Side-chain changes in an antibody Fv directed at a transcription regulator

The site on this transcription regulator posed a problem of mixed chemistry. Its helices and loops placed aliphatic and aromatic side chains beside charged and polar ones, so a binder had to cover greasy surface without stranding groups that would otherwise bond to water. Every structure and effect on binding reported here came from computation rather than experiment.

Target sequence: MEKSESVLAMEKNFKLDPIDPTSRLILYRFVTLIEQRGQSISSFCTLASVDPLPIIDLMTEENVTRFPIELLPALCSGLGISVRDFFDFPPYNEVEK

Starting Fv: VH: EVKLVESGGGLVKLGGSLKLSCAASGFTSLAATMSWVRQTPEKRLELVAAIDLLMEETYYPDTVKGLFTISRDNAKNTLYLQMSRLKSEDTALYYCTRRPLKLSPDDEFDYWGQGTSVTVSS VL: DIVLTQSTSSLSASLGDRVTITCRASQDVGNFLSWYQQRPDGTVKLLIYYASNLESGVPSRFSGSGSGTDYSLTITNLEQEDIATYFCQQYLDRARFTFGGGTKLEIK

Folding the sequences together gives this model.
């Protein structure tokens, strides 16, 4: 059984503070890329054959602080991009500042 | 049922202050961005404040920077706009907007309230 | 700030017509572009997001197209209820969006 009901109720308990800064950037990049495709997290993950719960838990559970980086190859495959292209955003595409 | 309800508008004198509220209810998706958008008497739509909950950042255009403050109360699921030193050009209809993270195909892309009117008079 | 220009501020058409409203951005917005309908009573409704995706409940006679800096909203088979002002919005940065000046559609 999915966490969809608990995620649907989590509006009042949205918890970004526990997420480490690198994982916030990765999450923000991922959300931006799926929005370009007009997709939701669940519809994209279904098409990419990826369990969305680790990503949802990152946003809702106090003890989940890191992006599930092991999913990144599958997410990129579903996006039709390389891992290199996924990280083509600041600060990862810069060497100054 | 998903709703955004603005309140707190009214008639206020030049230089005065006003605090607008936006009560959100029925939302089952995570908020990513909430904002205040105003429509001037000339019918132009202008963003006056936004809060990006993923990056925990606020944005204000230069026209209201230092004068308006967006804030939220997560426990009450309420967004606020504190307006100070109001000018005649701040007369407008103020909308609350919410753009959630789209968790499922059934989620809407964004939501708008019906607006609350602010009139600044001499 | 990214400026959106809707070159036509007012447009008249007949019932059943096909109309196209354009929106030009001052820079590439990466398809992060929405179209809104504002009815005469002031009600604002999202029609199109991500340049071409229809919002739930929006009739299929509305469609969006374009990329880069040039975007269009097309309405086919115009109906009386389509009397409204139409705004484009760019949201390249989720918190720093801007709107076009609007195109008022009237049915003659």
């Amino acid at each position: 059984m999915e966490k969809s009901e608990s995620v649907l109720a989590m509006e009042k308990n949205f918890k970004l503070d526990p997420i480490d800064p690198t994982s916030r950037l990765i999450l923000y990049r991922f959300v931006t890329l799926i929005e370009q495709r007009g997709q939701s997290i669940s519809s994209f993950c279904t098409l990419a054959s990826v369990d969305p719960l680790p990503i949802i838990d990152l946003m809702t559970e106090e003890n989940v602080t890191r992006f599930p980086i092991e999913l990144l190859p599958a997410l990129c495959s579903g996006l039709g991009i390389s891992v290199r292209d996924f990280f083509d955003f600041p600060p990862y595409n810069e060497v100054e500042k | 049922e998903v709703k955004l309800v603005e309140s707190g508008g009214g008639l206020v004198k030049l230089g005065g202050s006003l605090k607008l509220s936006c009560a959100a209810s029925g939302f089952t998706s995570l908020a990513a961005t909430m904002s205040w958008v105003r429509q001037t008497p000339e019918k132009r739509l202008e963003l006056v404040a936004a809060i990006d909950l993923l990056m925990e950042e606020t944005y204000y255009p230069d026209t209201v920077k230092g004068l308006f403050t967006i804030s939220r109360d997560n426990a009450k699921n309420t967004l606020y706009l504190q307006m100070s030193r109001l000018k005649s050009e701040d007369t407008a209809l103020y909308y609350c907007t919410r753009r959630p993270l789209k968790l499922s195909p059934d989620d809407e892309f964004d939501y708008w309230g019906q607006g609350t009117s602010v009139t600044v008079s001499s | 700030d990214i400026v959106l220009t809707q070159s036509t501020s007012s447009l008249s058409a007949s019932l059943g017509d096909r109309v196209t409203i354009t929106c030009r951005a001052s820079q590439d917005v990466g398809n992060f572009l929405s179209w809104y309908q504002q009815r005469p009573d002031g009600t604002v409704k999202l029609l199109i997001y991500y340049a071409s995706n229809l919002e739930s409940g929006v009739p299929s006679r509305f469609s969006g197209s374009g990329s880069g800096t040039d975007y269009s909203l097309t309405i086919t088979n115009l109906e009386q209820e389509d009397i409204a002002t139409y705004f484009c919005q760019q949201y390249l940065d989720r918190a720093r969006f801007t709107f076009g000046g609007g195109t008022k559609l009237e049915i003659k």

Binder residues are marked HC (heavy chain) or LC (light chain), and unmarked residues belong to the target. Numbering is sequential along each chain rather than by an antibody scheme.

(1) As a variant of the starting design, HC L101V with LC A95V was a stronger predicted binder. In CDR-H3, the shorter, branched HC Val101 kept the leucine's contacts with Val31 and Met59 and added Ile41, while LC position 95 made no lasting contact in either form. The pose shifted, bringing HC Ala31 against Met59 and HC Leu103 against Ile56 and Met59, but separating HC Leu30 from Phe14 and HC Glu56 from Arg24. Valine may have let the loop settle better on this hydrophobic patch, although neither change was tested alone. Both were carried forward.

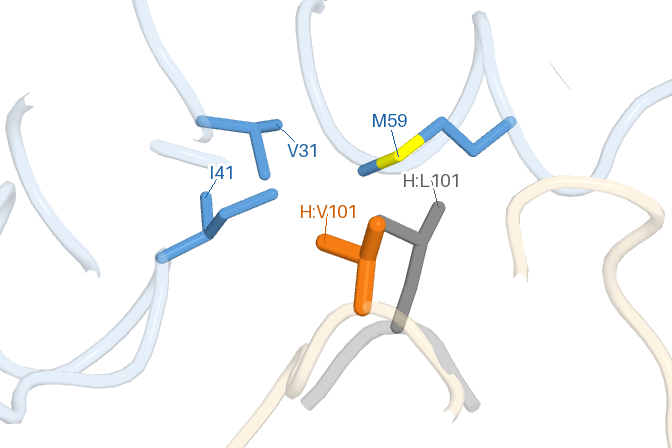
HC L101V with target Val31, Ile41 and Met59, showing the old side chain in gray, the new one in orange and target residues in blue. Each close-up shows one of several predicted models, with close polar atoms joined by dashes; some don't hold up in repeat predictions, and the text doesn't count them.

(2) With LC Y50F and LC R94Y, the complex was predicted to be far less stable than that of the best design so far. LC Tyr50 in CDR-L2 had hydrogen-bonded to the Gln36 backbone and lain along Gln36, Arg37 and Gly38. LC Arg94 in CDR-L3 had rested on Tyr28 and formed a salt bridge with Glu35. The changes removed a hydroxyl and a positive charge, either of which could have mattered, but no reliable pose emerged to show the consequences. Neither was kept.

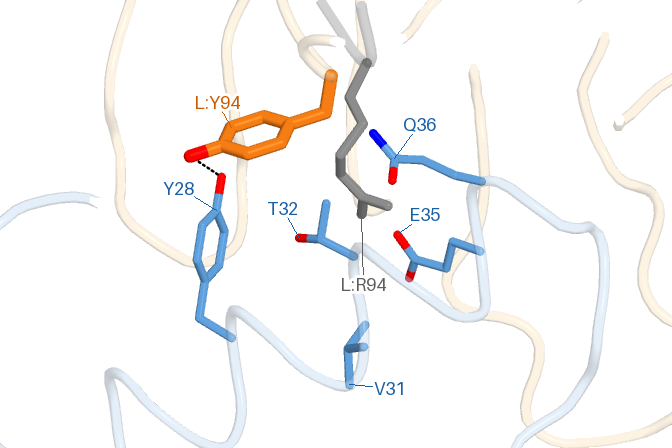
LC R94Y with target Tyr28, Val31, Thr32, Glu35 and Gln36.

(3) HC L103P was tried, and modelled binding dropped sharply. HC Leu103 had used its main chain to hydrogen-bond with Ser42 and its side chain to cover Ile56 and Met59. Proline lacks an amide hydrogen, restricts the backbone and has less reach, so it plausibly compromised both roles. The candidate could not be placed on the target with confidence, and leucine stayed.

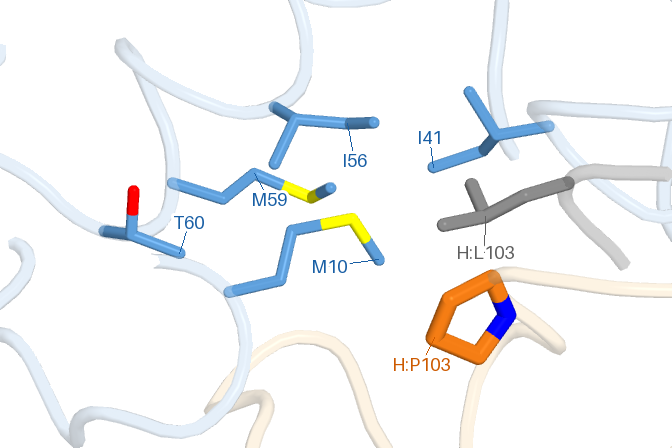
HC L103P with target Ile41, Ile56, Met59 and Thr60.

(4) The HC S29Y candidate was expected to bind more tightly than the best design so far. In CDR-H1, HC Ser29 had hydrogen-bonded to the Met59 backbone, whereas tyrosine lay against Met59 and Thr60. In this setting, a broad ring covering the helix surface was apparently worth more than a small polar contact. The change was carried forward.

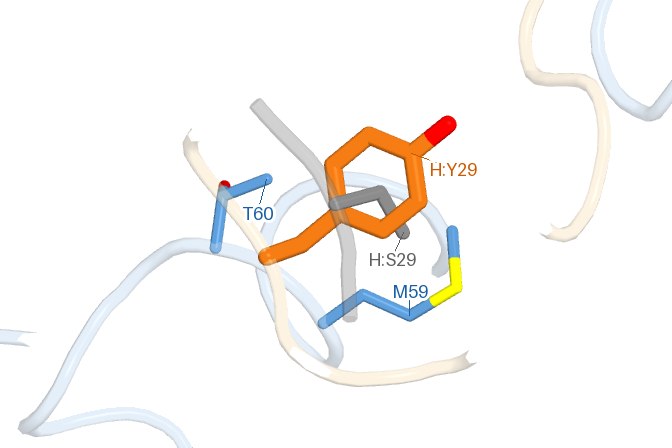
HC S29Y with target Met59 and Thr60.

(5) HC T28L, HC P105D and LC R94A together sent predicted binding far below the best design so far. HC position 28 went from grazing Thr60 to grazing Met10, Glu11 and Lys12. HC Asp105 replaced the proline's packing on Ser43 with hydrogen bonds to Ser40 and Ser43, but LC Ala94 reached neither Tyr28 nor Glu35. The pose moved, parting HC Tyr29 and HC Ala31 from Met59, and HC Leu54 from Arg24. The new hydrogen bonds evidently did not offset these losses, and all three changes were dropped.

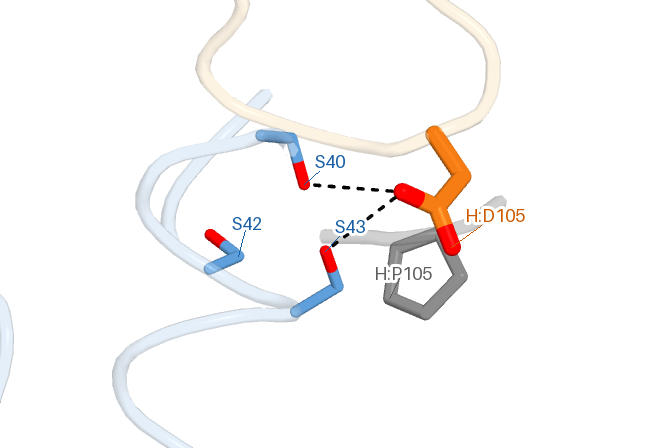
HC P105D with target Ser40, Ser42 and Ser43.

(6) What HC L30I with HC K102P did was greatly reduce predicted binding. HC Leu30 had only brushed Asp17 and Met59, while isoleucine settled on Leu16. HC Pro102 preserved the lysine's contact with Ser40 and its backbone hydrogen bond with Ile41, and also met Glu35. HC Leu54 lost Arg24, but the contacts otherwise offered little explanation for so large a decline. The pair was discarded.

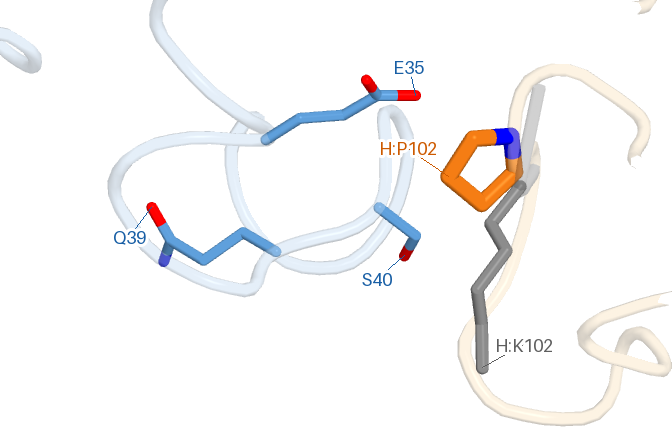
HC K102P with target Glu35, Gln39 and Ser40.

(7) As a variant of the best design so far, HC L53R with LC Y50L was a weaker predicted binder. In CDR-H2, HC Arg53 formed a salt bridge with Asp17 where leucine had made no persistent contact. LC Leu50 only skimmed Glu35, Gln36 and Gly38, whereas tyrosine had sat firmly on Gly38. In the shifted pose, HC Leu54 traded Arg24 for Val31, HC Leu103 gained Ile41, LC Phe32 lost Glu35, and HC Glu56 approached the like-charged Asp17. Repulsion and looser light-chain packing may have outweighed the new ion pair, and neither change was kept.

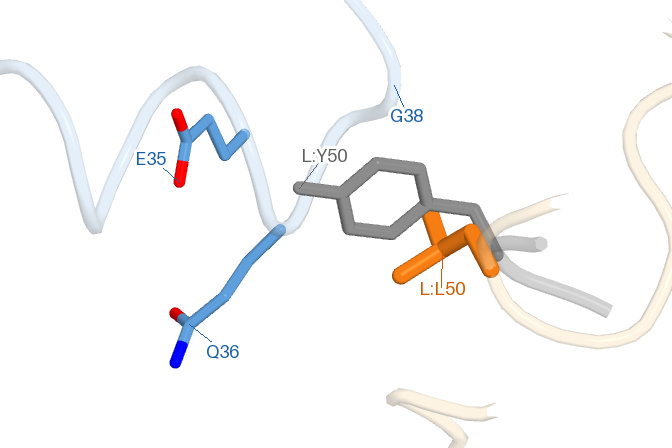
LC Y50L with target Glu35, Gln36 and Gly38.

(8) Once the binder acquired HC E56W and LC R94L, the modelled complex was much less stable. In the best design so far, HC Glu56 was again paired with Arg24, and LC Arg94 with Glu35. Hydrophobic replacements could sustain neither salt bridge, a likely cost, although no dependable pose was obtained and the two effects were not separated. Both charged residues were retained.

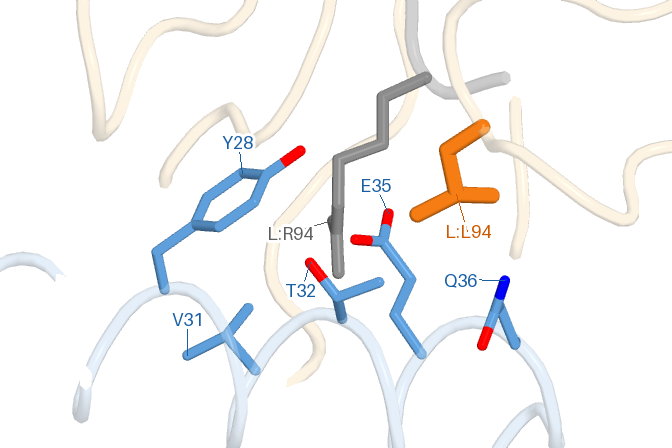
LC R94L with target Tyr28, Val31, Thr32, Glu35 and Gln36.

(9) HC L103Y was tried, and binding fell steeply in the model. Tyrosine maintained the main-chain hydrogen bonds with Ser42 and the contact with Ile56, but lost Met59. The binder also shifted, pulling HC Tyr29 off Met59 and HC Leu54 off Arg24. Together with the proline result, this suggested that the position needed a side chain of leucine's size and shape, and that backbone bonding alone was insufficient. Leucine stayed.

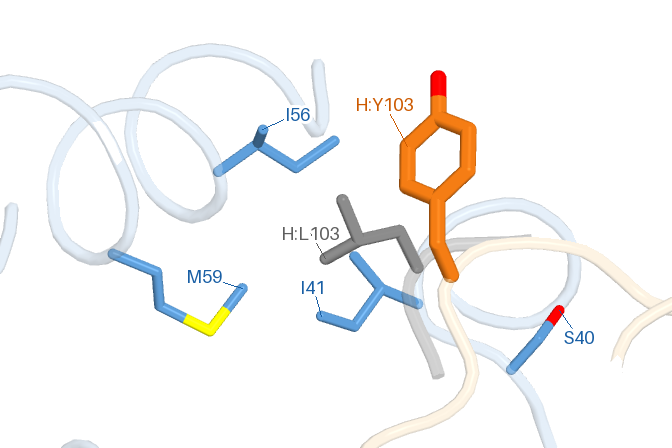
HC L103Y with target Ser40, Ile41, Ile56 and Met59.

(10) The candidate combining HC L30I, HC E57I and LC F32M was expected to bind more tightly than the best design so far. HC Ile30 now rested on Phe14, replacing the leucine's marginal contacts, while HC position 57 grazed Tyr28 both before and after. In CDR-L1, LC Met32 covered Glu35 and Gln36 as phenylalanine had. HC Arg99 gained a salt bridge with Glu35, and HC Ala31 lost Met59. Flexible methionine may have accommodated the new ion pair, but no single change could be credited. All three were carried forward.

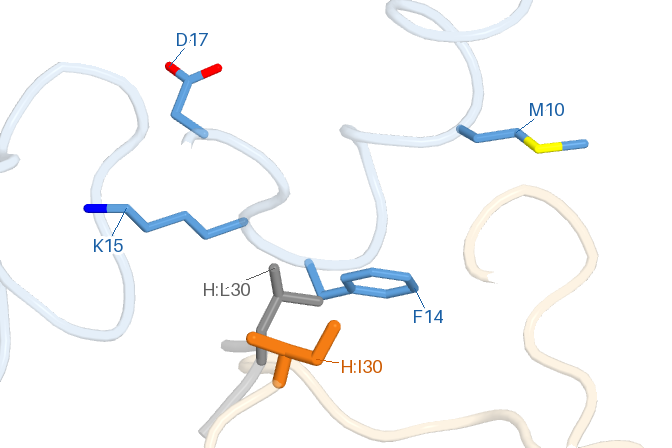
HC L30I with target Met10, Phe14, Lys15 and Asp17.

(11) LC N31K left predicted binding about level with the best design so far. Neither asparagine nor lysine engaged the target from this CDR-L1 position, so the added charge had no evident partner. A framework contact between HC Asn77 and Phe14 disappeared without appreciable cost. The change was not adopted.

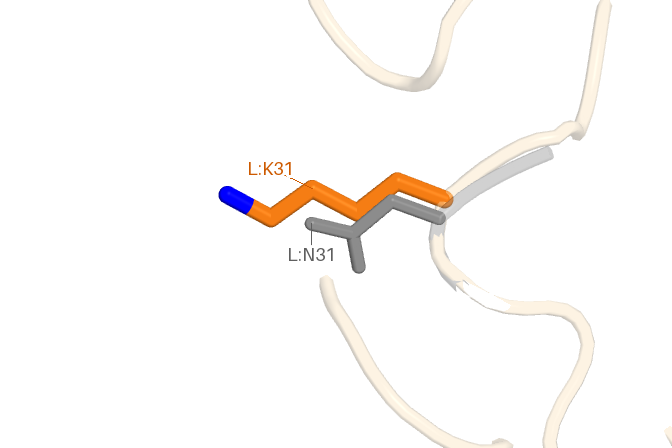
LC N31K, with no target residue near enough to be drawn.

(12) The effect of the reversions HC Y29S and LC M32F was to reduce predicted binding severely. HC Ser29 merely brushed Met59, giving up the ring's cover of Met59 and Thr60, and LC Phe32 held Gln36 but not Glu35. As the pose moved, HC Arg99 still touched Glu35 but lost its salt bridge, HC Leu54 left Arg24, and HC Asn77 left Phe14. New contacts from HC Lys102 and HC Phe109 to Gly38 apparently did not compensate. Neither reversion was kept.

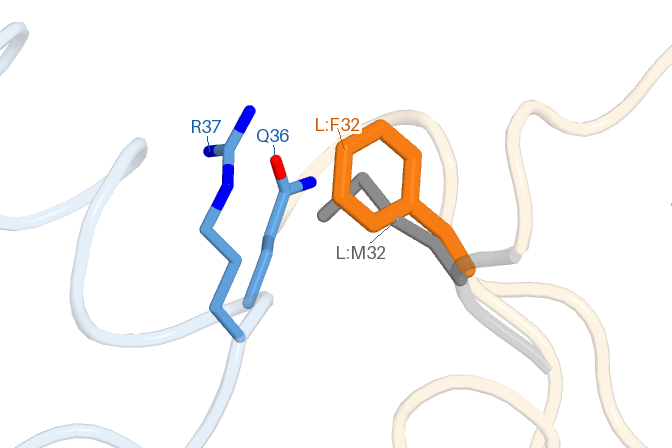
LC M32F with target Gln36 and Arg37, the old binder laid onto the new pose.

(13) As a variant of the best design so far, HC K102P was predicted to be about an equally effective binder. Proline again kept the Ser40 contact and the backbone bond with Ile41 while adding Glu35, and HC Leu103 gained Ile41. This position therefore seemed to work through its main chain, with little need for the lysine's charge. The decline in candidate 6 probably reflected that particular combination and background rather than an intolerance of proline. Lysine was retained.

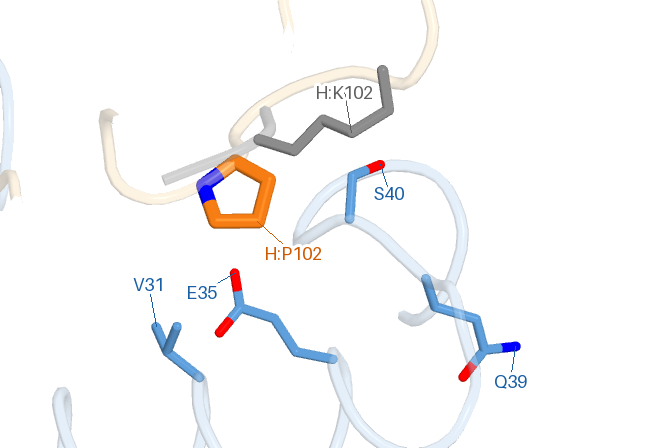
HC K102P with target Val31, Glu35, Gln39 and Ser40.

(14) With HC Y29S and HC E108K, the modelled complex was about as stable as before. HC Ser29 only skimmed Met59 and Thr60, and HC position 108 stayed clear of the target with either charge. HC Ile30 gained a backbone hydrogen bond with Met59, HC Ala31 regained Met59, and HC Val101 reached Ile41, while HC Pro105 left Ser43. Neighboring residues appeared to make up for the missing ring. The best design so far was unchanged.

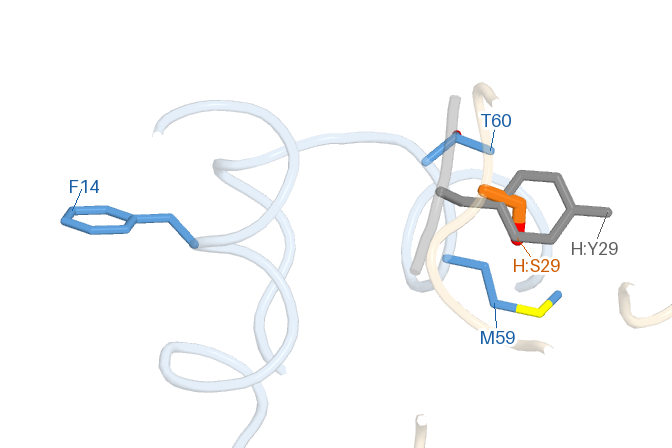
HC Y29S with target Phe14, Met59 and Thr60.

(15) LC Y50K with LC R94Y was tried, and modelled binding dropped a long way. LC Lys50 kept the hydrogen bond to the Gln36 backbone and the Gly38 contact, but no longer lay along Gln36 and Arg37. LC Tyr94 touched Glu35 without pairing with its charge, and lost Tyr28. HC Arg99 also lost its salt bridge, so Glu35 was deprived of both arginine partners, a plausible cause of the decline. HC Val101 gained Ile41 and HC Pro105 left Ser43. Both changes were discarded.

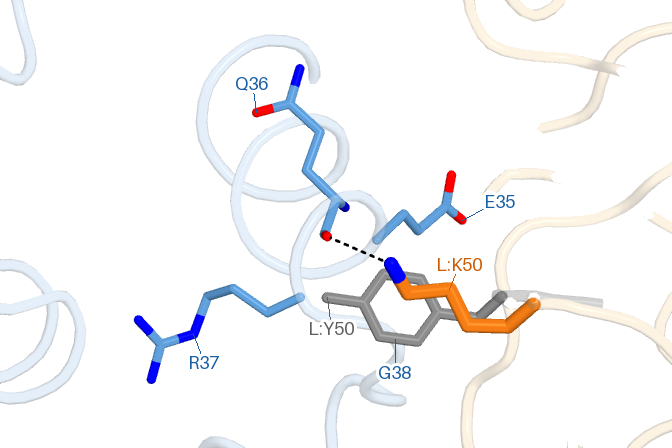
LC Y50K with target Glu35, Gln36, Arg37 and Gly38.

(16) HC Y29S alone was expected to bind about as tightly as the best design so far. Serine again made only glancing contact with Met59 and Thr60, and HC Pro105 left Ser43. However, HC Ile30 took up packing on Ile19 and Met59 and a backbone bond with Met59, which may explain why the tyrosine that helped in candidate 4 was now dispensable. By inference, the decline in candidate 12 involved LC M32F, alone or together with the serine. Tyrosine was retained.

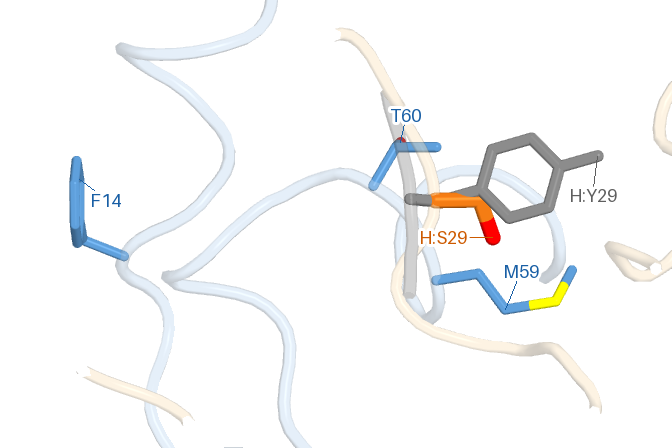
HC Y29S with target Phe14, Met59 and Thr60.

Candidate 10 was the best design overall and was predicted, with a confidently modelled interface, to bind far better than the starting Fv. It carried HC S29Y, L30I, E57I and L101V, together with LC F32M and A95V.

Final Fv: VH: EVKLVESGGGLVKLGGSLKLSCAASGFTYIAATMSWVRQTPEKRLELVAAIDLLMEITYYPDTVKGLFTISRDNAKNTLYLQMSRLKSEDTALYYCTRRPVKLSPDDEFDYWGQGTSVTVSS VL: DIVLTQSTSSLSASLGDRVTITCRASQDVGNMLSWYQQRPDGTVKLLIYYASNLESGVPSRFSGSGSGTDYSLTITNLEQEDIATYFCQQYLDRVRFTFGGGTKLEIK

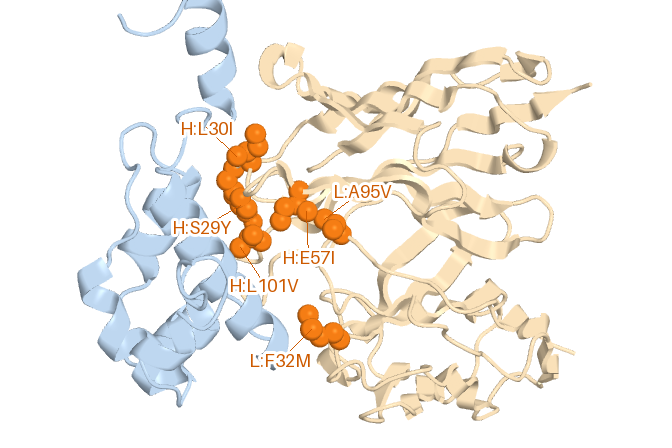
The whole final complex, with the target in pale blue, the binder in pale orange and the side chains that differ from the start as orange spheres.

The predictions favored aliphatic side chains of moderate size on the patch formed by Val31, Ile56 and Met59, supplied by HC Val101 and HC Leu103, with the main chain of HC positions 102 and 103 bonded to Ile41 and Ser42. They favored CDR-H1 cover of Phe14, Met59 and Thr60 by HC Ile30 and HC Tyr29, though the ring was optional in the final background. HC Leu54 and HC Met55 provided hydrophobic packing on Arg24 and Tyr28, and loss of the HC Leu54 contact with Arg24 accompanied several declines.

On the polar side, the models favored arginines at LC position 94 and HC position 99 facing Glu35, a flexible LC Met32 beside them, and LC Tyr50 along Gln36 to Gly38. Every candidate that replaced LC Arg94 or LC Tyr50 had weaker predicted binding, although each carried other changes too. The predictions argued against proline or tyrosine at HC position 103, against withdrawing positive charge from Glu35, and against gaining polar bonds at the expense of existing packing, and they showed no benefit from adding charge away from the target.